The target is Coenzyme Q-binding protein COQ10 START domain-containing protein, from Pseudomonadota.

Target sequence: MLNVHKVNRSLILPYSSAEMYDLANNVEAYHEFLPWCSGSAVLERDEACAIARIDVSYKGMKSSFTTRNELNPNQQIYLSLVEGPFSALEGKWLFDSLDKVACRVSLAVEFAFSSRLIEKTMAPVFTHICGDLIDAFAGRAEQVHGERRFA

Starting minibinder sequence: ESLLEKLRKVPGVDPDDVQIFKEYDELVETGKFRNFSKGMRKNMRKTYREITRKYLPQYYGEVVAANAALEAALQ

In silico complex, binder last:
Amino acid sequence: MLNVHKVNRSLILPYSSAEMYDLANNVEAYHEFLPWCSGSAVLERDEACAIARIDVSYKGMKSSFTTRNELNPNQQIYLSLVEGPFSALEGKWLFDSLDKVACRVSLAVEFAFSSRLIEKTMAPVFTHICGDLIDAFAGRAEQVHGERRFA
Amino acid sequence: ESLLEKLRKVPGVDPDDVQIFKEYDELVETGKFRNFSKGMRKNMRKTYREITRKYLPQYYGEVVAANAALEAALQ
Repeated sequence: MLNVHKVNRSLILPYSSAEMYDLANNVEAYHEFLPWCSGSAVLERDEACAIARIDVSYKGMKSSFTTRNELNPNQQIYLSLVEGPFSALEGKWLFDSLDKVACRVSLAVEFAFSSRLIEKTMAPVFTHICGDLIDAFAGRAEQVHGERRFA
Repeated sequence: ESLLEKLRKVPGVDPDDVQIFKEYDELVETGKFRNFSKGMRKNMRKTYREITRKYLPQYYGEVVAANAALEAALQ
């Protein structure tokens, strides 16, 4: 069995849980603000679930993966692997409301690649991408909703 | 005879590096290397030649030339 990589990040932001959830759930917009995201699409969706394809282009490397996103509105998105260069992939977004105008956004991702060669090539890329996600969404929140400060 | 067999004989070689070399050789031999994007192939070739330089530097030039020929054939 190959190495399991884990990324855990959390940040408190002056945007509501609903606002941050909506940004994370809007997969079609990912290519607009994630520099590594060369394409993004929702292939299927209903009220509880979405199937999302993400295309990655970073430092000359290209890869694609597809996740099943289980949706708990304004609170959680759980991601599991459908297709990609992984033997396992799971992720969880949490949006913990702190008050009406602020939330704690957390992301936990665990992944393992399908081979040692793929791992050597892609693990630094995926670890970097996952580690920077919350900061990128914080920047998008400012872009979409304007700058806010804690009281 | 093969570079992989030579690599396995290097004292103190990292087993992960041997496994990577084996996987690369298999992708090329089975024709599956073409299934990766150009950027992925570039990084896989880089990994392979770095392992060669680390343990089998006398074969580095050969590997660089073979990798260039392979990529030209896949374009």

Every structure and every effect on binding described here is computed rather than measured.

What does L27D + T47E do to the starting binder?

The pair is computed to be unfavorable, so the starting design remains the running best. The binder's Leu27, in helix 2, only grazes target Leu117, and its Thr47, in helix 3, brushes target Lys120 and Thr121. With both made acidic, the complex has no reliable predicted structure. A charge beside the nonpolar Leu117 may be costly, and aspartate tends to weaken helices, but neither change is tested alone.

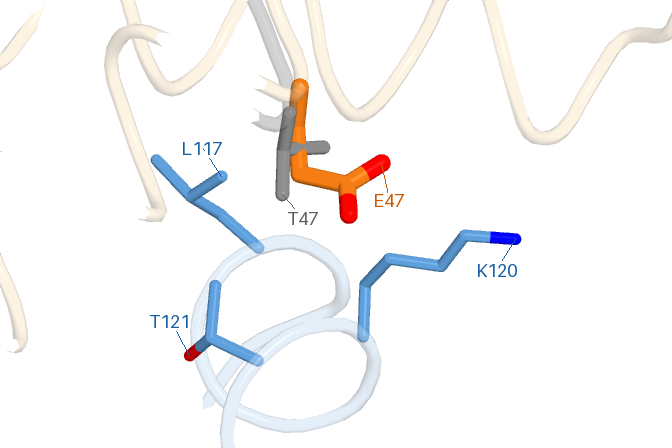
T47E near target Leu117, Lys120 and Thr121, with the old side chain in gray, the new one in orange and target residues in blue. Only one of the repeated predictions is pictured each time, with dashes for its possible hydrogen bonds; a bond that most other predictions lack is treated as absent in the text.

How does E23W fare on its own?

It is computed to be strongly unfavorable and is dropped. Glu23, in the binder's helix 2, lies against target Ser115, Arg116 and Leu117 and hydrogen-bonds to the backbone of the latter two. The tryptophan variant cannot be placed with confidence. A carboxylate suits the exposed backbone NH groups at the start of a helix, which is probably what the target offers here, and a bulky indole cannot accept those bonds.

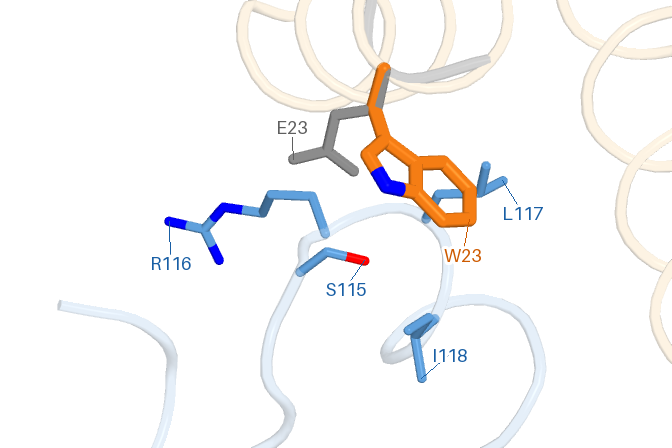
E23W laid onto the earlier design's pose, beside target Ser115, Arg116 and Leu117.

What happens with M40K + M44L?

This trial is computed to be highly unfavorable. Both methionines belong to the binder's helix 3, where Met40 nestles among target Met61, Thr121 and Met122, and Met44 meets target Leu117. No dependable binding arrangement emerges once they are replaced. Burying a lysine's charge between target methionines is a plausible cause, although the branched leucine could also fit poorly.

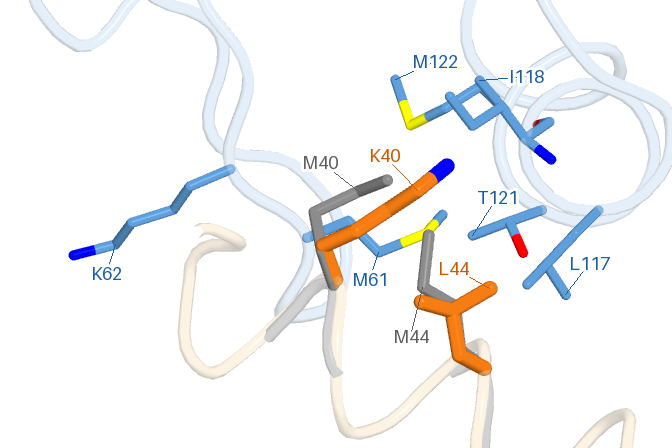
M40K + M44L on the earlier pose, with target Met61, Leu117, Thr121 and Met122.

How does K32E + T47L compare with the running best?

The result is computed to be about neutral, and neither change is kept. Binder position 32 sits in a loop and makes no lasting target contact as lysine or glutamate. Binder Leu47 rests against target Lys120, which threonine only brushed, while the binder's Asn43 loses its contact with target Met61. The gain and the loss may offset each other.

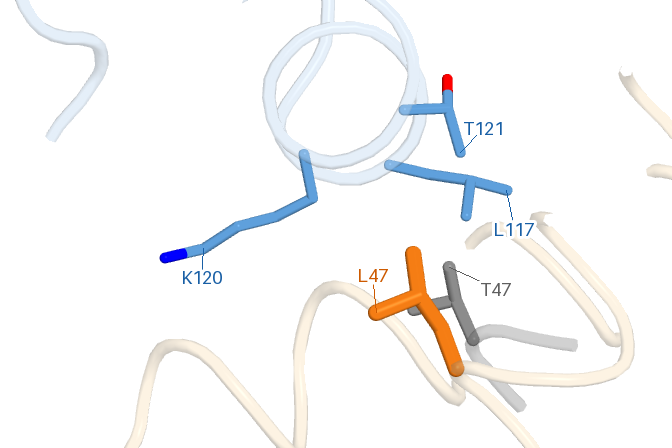
T47L with target Leu117, Lys120 and Thr121.

What comes of D16I + E23T?

Together they are computed to be very unfavorable. In the binder's helix 2, Asp16 forms a salt bridge with target Arg116, while Glu23 bonds to the backbone of target Arg116 and Leu117. Without these acids, the binder's placement is uncertain. Isoleucine cannot pair with a charge, and threonine is probably too short to reach that backbone, so either loss could matter.

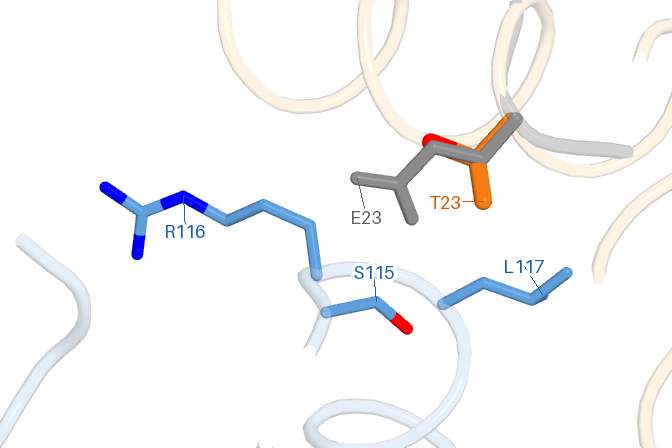
E23T on the earlier pose, next to target Ser115, Arg116 and Leu117.

And if the changes are E23L + N43L?

The effect is computed to be strongly unfavorable. Besides binder Glu23, this trial replaces Asn43, which touches target Met61 and Thr121 from helix 3, and it yields no trustworthy model of the complex. Leucine is close to glutamate in size but has no hydrogen-bond acceptor in its side chain. That suggests filling the space at position 23 is not enough, though N43L may share the blame.

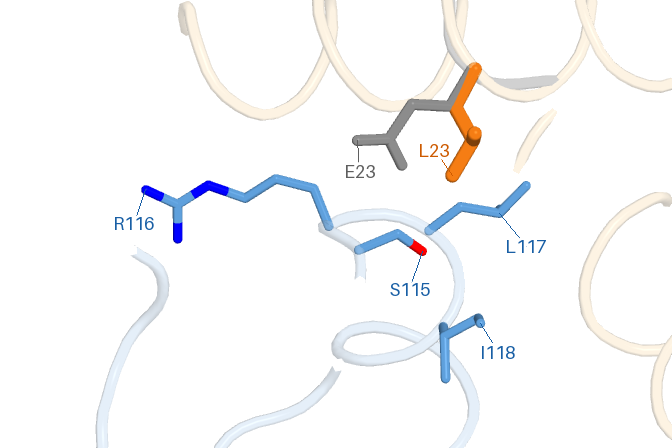
E23L on the earlier pose, facing target Ser115, Arg116 and Leu117.

What does K32E do by itself?

It is computed to be roughly neutral, leaving the starting design as the running best. Neither side chain at this binder loop position holds a steady contact with the target, although elsewhere the binder's Thr47 settles against target Lys120. Reversing the charge probably matters little because the residue lies outside the interface.

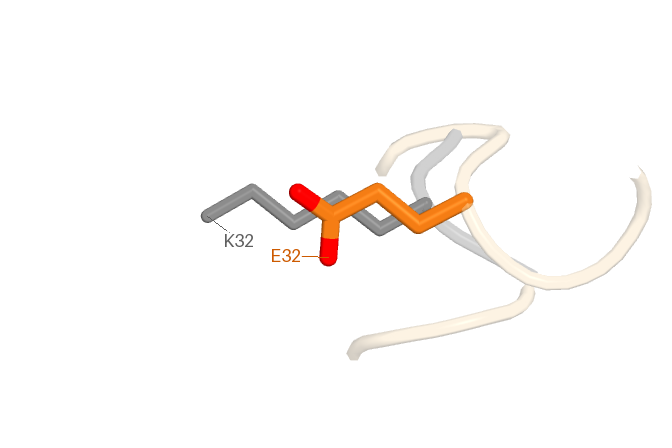
K32E, with no target residue close enough to be drawn.

How does the binder respond to G39E + N43H?

The combination is computed to be unfavorable. Gly39, in the binder's helix 3, only skims target Gly60 and Met61, whereas Glu39 lies against target Gly60 and Lys62. His43 keeps the asparagine's contacts with target Met61 and Thr121. An acid beside a lysine looks reasonable, and these contacts do not explain the decline.

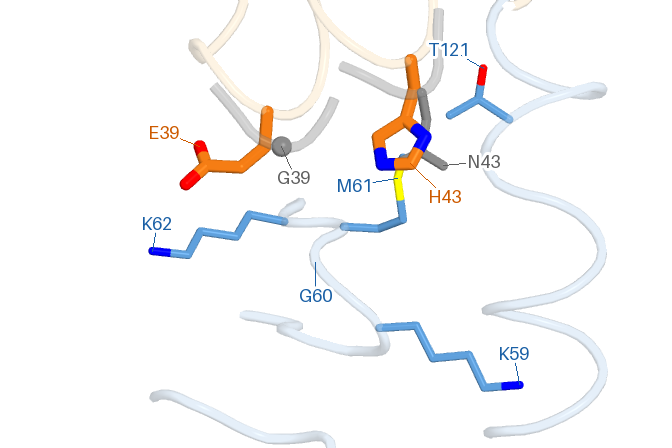
G39E + N43H with target Gly60, Met61, Lys62 and Thr121.

What is the effect of L27M + G39L?

These changes are computed to be very unfavorable. Both original binder residues make only glancing contact, Leu27 with target Leu117 and Gly39 with target Gly60 and Met61, yet the variant has no reliable placement. Glycine's lack of a side chain may let helix 3 approach the target closely, in which case leucine would crowd it. The part played by L27M is unresolved.

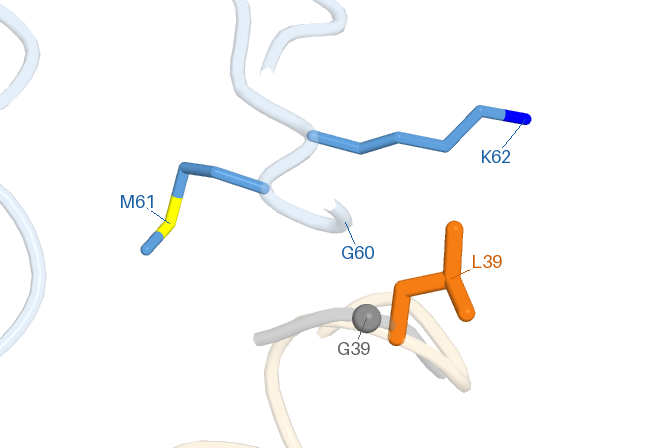
G39L beside target Gly60, Met61 and Lys62.

Where does M44F + A73E leave the design?

This pair is computed to be favorable, and both changes enter the running best. The binder's Met44 touches target Leu117, and Phe44 reaches target Ile118 as well. A broad, rigid ring plausibly covers these neighboring aliphatic side chains better than a flexible methionine. Binder position 73, in helix 4, has no persistent target contact before or after, so the contacts point toward Phe44, though the trial does not isolate it.

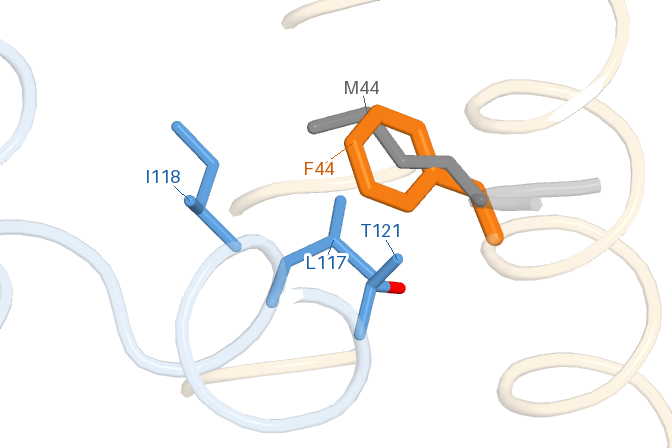
M44F with target Leu117, Ile118 and Thr121.

What follows from E23R + N43S?

Against the new running best, the trial is computed to be highly unfavorable. Here the binder's Glu23 hydrogen-bonds to target Ser115 as well as to the backbone of Arg116 and Leu117, and binder Asn43 touches target Thr121. The variant's contacts cannot be predicted with confidence. Arginine puts a positive hydrogen-bond donor where an acceptor seems needed, close to the target's own Arg116, and serine may offer Thr121 less surface.

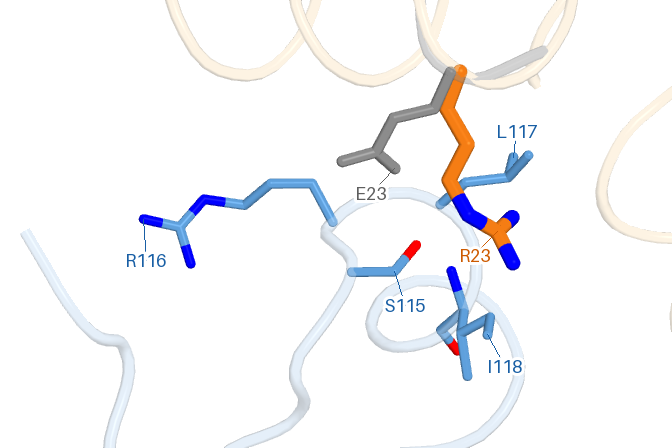
E23R on the earlier pose, near target Ser115, Arg116 and Leu117.

How does Q19L + F44W turn out?

It is computed to be strongly unfavorable. Gln19, in the binder's helix 2, leans on target Arg116, and binder Phe44 covers target Leu117 and Ile118. After the changes, no convincing complex is predicted. Tryptophan may be too large for the space that phenylalanine fills, or leucine may be a poor neighbor for the charged arginine.

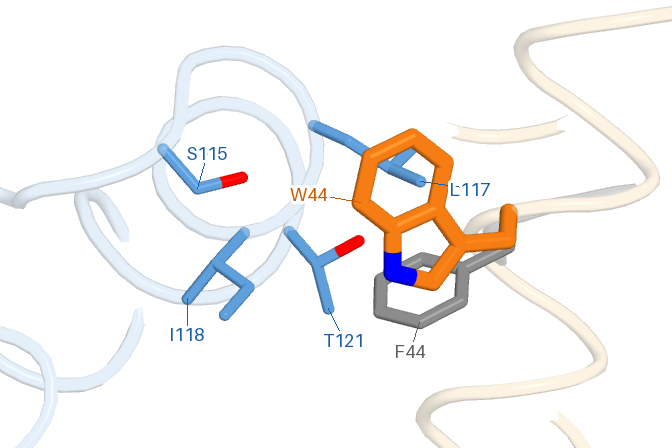
F44W on the earlier pose, with target Leu117, Ile118 and Thr121.

What about E23F + L27M?

These helix 2 changes are computed to be very unfavorable. The binder gives up Glu23's hydrogen bonds to target Ser115 and the adjoining backbone, and swaps Leu27, which lightly touches target Leu117. Its position on the target becomes uncertain. Phenylalanine cannot stand in for a carboxylate, and the similar result with E23W alone suggests that position 23 could account for the drop.

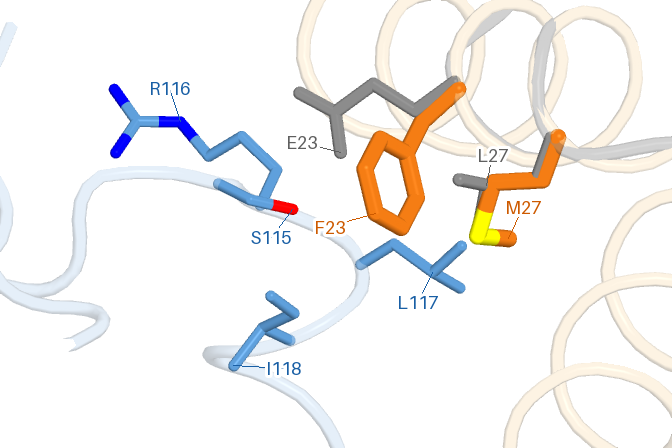
E23F + L27M on the earlier pose, alongside target Ser115, Arg116, Leu117 and Ile118.

What does G39N + F44M bring?

The outcome is computed to be highly unfavorable. In the running best, binder Gly39 makes a backbone-to-backbone hydrogen bond with target Gly60. Asn39 rests on target Lys62 instead, and binder Ser37 loses both its packing and its hydrogen bond with that lysine. Met44 keeps target Leu117 but lets go of Ile118. New contacts, from binder Met40 to target Ile118 and a hydrogen bond from binder Thr47 to target Thr121, apparently cannot make up for the disturbed loop and the missing ring.

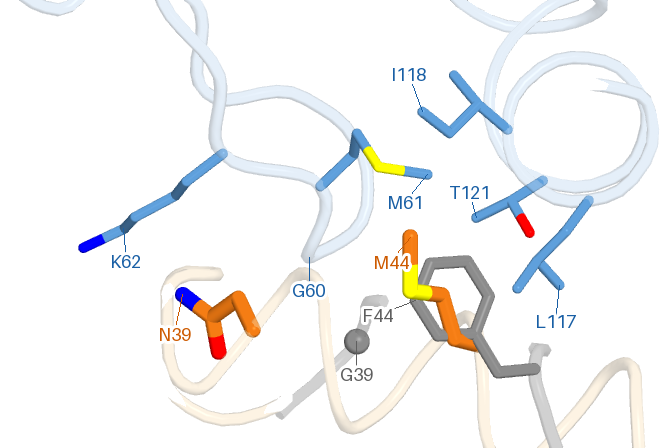
G39N + F44M with target Gly60, Lys62, Leu117 and Ile118.

What is the result of I20Y + Y24F?

The two changes are computed to be strongly unfavorable, and neither is retained. In the binder's helix 2, Ile20 sits against target Arg116 and Leu117, and Tyr24 also contacts Leu117. The prediction for the variant does not settle on a credible complex. A tyrosine ring may overfill the space taken by the compact isoleucine. Y24F removes only a hydroxyl and looks the milder change, but its share is unknown.

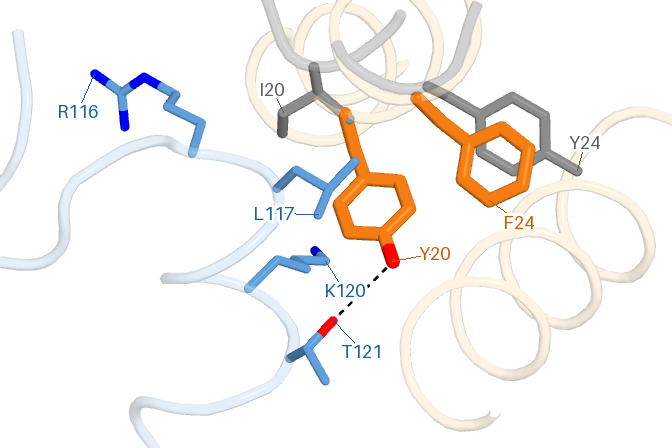
I20Y + Y24F with target Arg116, Leu117, Lys120 and Thr121.

How does S37D + N43Q compare?

The trial is computed to be favorable, and both changes are carried forward. Ser37, in a binder loop, hydrogen-bonds to the backbone of target Gly60 and Lys62. Asp37 loses the Gly60 bond but keeps the bond and the packing with Lys62, whose positive charge may attract it. Binder Gln43 reaches target Met61 as well as Thr121, where the shorter asparagine meets only Thr121, and binder Phe44 now touches Thr121 too. Either change, or both, could supply the gain.

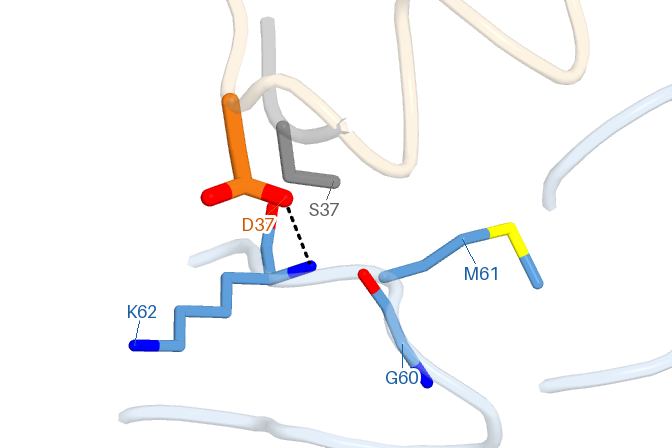
S37D beside target Gly60, Met61 and Lys62.

What difference does M40I make?

This single change is computed to be favorable and joins the running best. The binder's Met40 lies against target Met61, Thr121 and Met122, while Ile40 keeps the two methionines and gives up Thr121. The contacts alone therefore do not explain the improvement. Isoleucine is also nonpolar but shorter and less flexible, so it may fit more snugly or lose less freedom of motion in the complex.

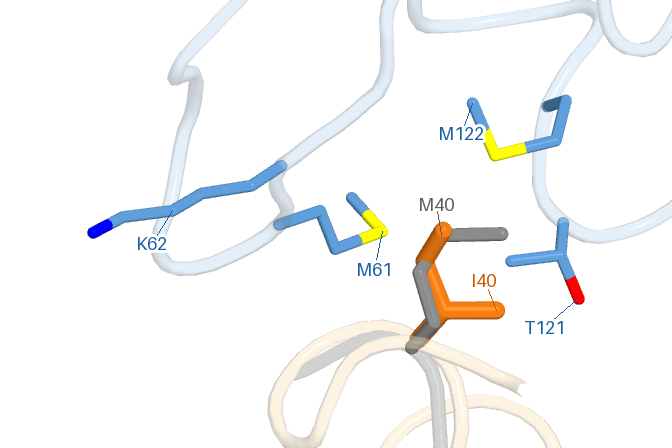
M40I with target Met61, Thr121 and Met122.

How does the design fare with E23Q + Y24R?

The pair is computed to be very unfavorable. Binder Glu23 holds its hydrogen bonds to target Ser115 and the backbone of Arg116 and Leu117, and binder Tyr24 rests on that same leucine. With both replaced, the binder cannot be positioned reliably. Glutamine has nearly the shape of glutamate but lacks its charge and one acceptor oxygen, which hints that the carboxylate itself matters. Arg24 also brings a charge to the nonpolar Leu117, however, so the cause remains open.

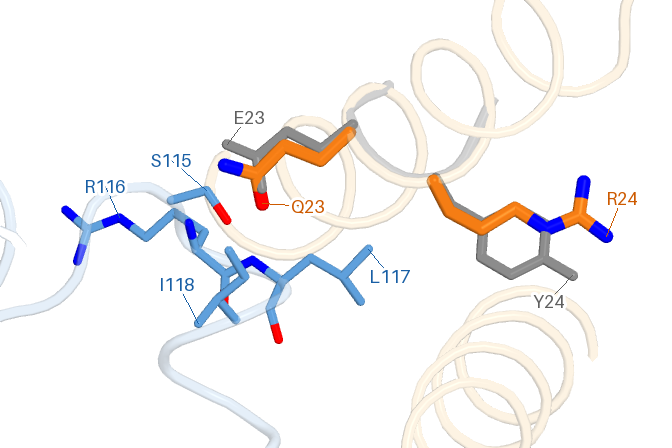
E23Q + Y24R on the earlier pose, with target Ser115, Arg116, Leu117 and Ile118.

What do I20W + D37M do together?

They are computed to be highly unfavorable, and the running best stands. Binder Ile20 fits against target Arg116, Leu117 and Lys120, while binder Asp37 touches target Lys62 and bonds to its backbone. The variant gives no dependable structure of the complex. Tryptophan may crowd position 20, as suspected for tyrosine, and methionine lacks the side-chain oxygen that both serine and aspartate offer at position 37.

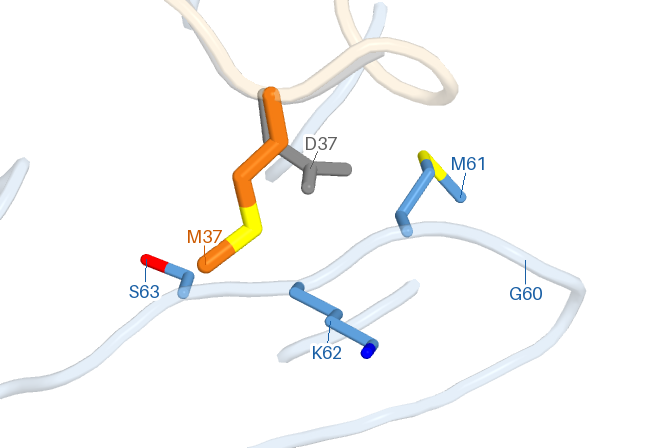
D37M on the earlier pose, near target Gly60, Met61 and Lys62.

Which design comes out best overall?

It carries S37D + M40I + N43Q + M44F + A73E, a set computed to be strongly favorable relative to the start, and its interface is predicted with confidence.

Final minibinder sequence: ESLLEKLRKVPGVDPDDVQIFKEYDELVETGKFRNFDKGIRKQFRKTYREITRKYLPQYYGEVVAANAALEAELQ

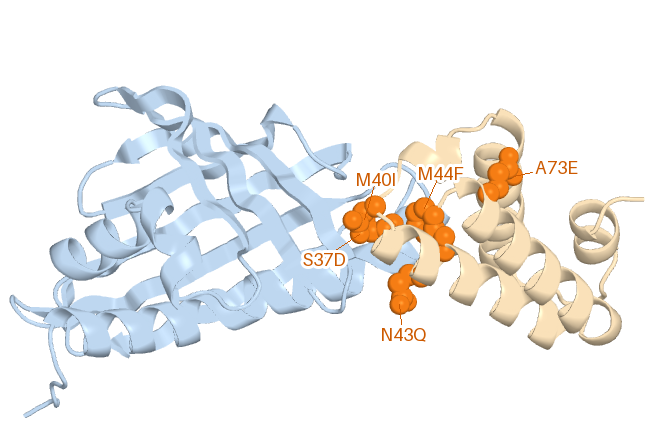
The whole final complex, with the target in pale blue, the binder in pale orange and the side chains that differ from the start as orange spheres.

What does this target want from a binder?

The predictions favor polar anchors on either side of a closely fitted nonpolar patch. The clearest anchor is binder Glu23, which bonds to target Ser115 and the backbone of Arg116 and Leu117. Every trial that replaces it is computed to be strongly unfavorable. Along the same binder helix, Asp16 pairs with target Arg116, Gln19 leans on that arginine, and Ile20 and Tyr24 cover target Leu117. At the other anchor, the favored designs have a small polar residue at binder position 37, aspartate in the best of them, bonding to the backbone of target Lys62, with glycine kept at 39.

Between the anchors, the predictions favor isoleucine at binder position 40 against target Met61 and Met122, glutamine at 43 reaching target Met61 and Thr121, and phenylalanine at 44 over target Leu117, Ile118 and Thr121. Of these, only the isoleucine's benefit is isolated by a single change. Mostly on the evidence of paired changes, the predictions argue against aromatic rings at binder position 20, a side chain at 39, a positive charge at 24 or 40, methionine at 37 and tryptophan at 44.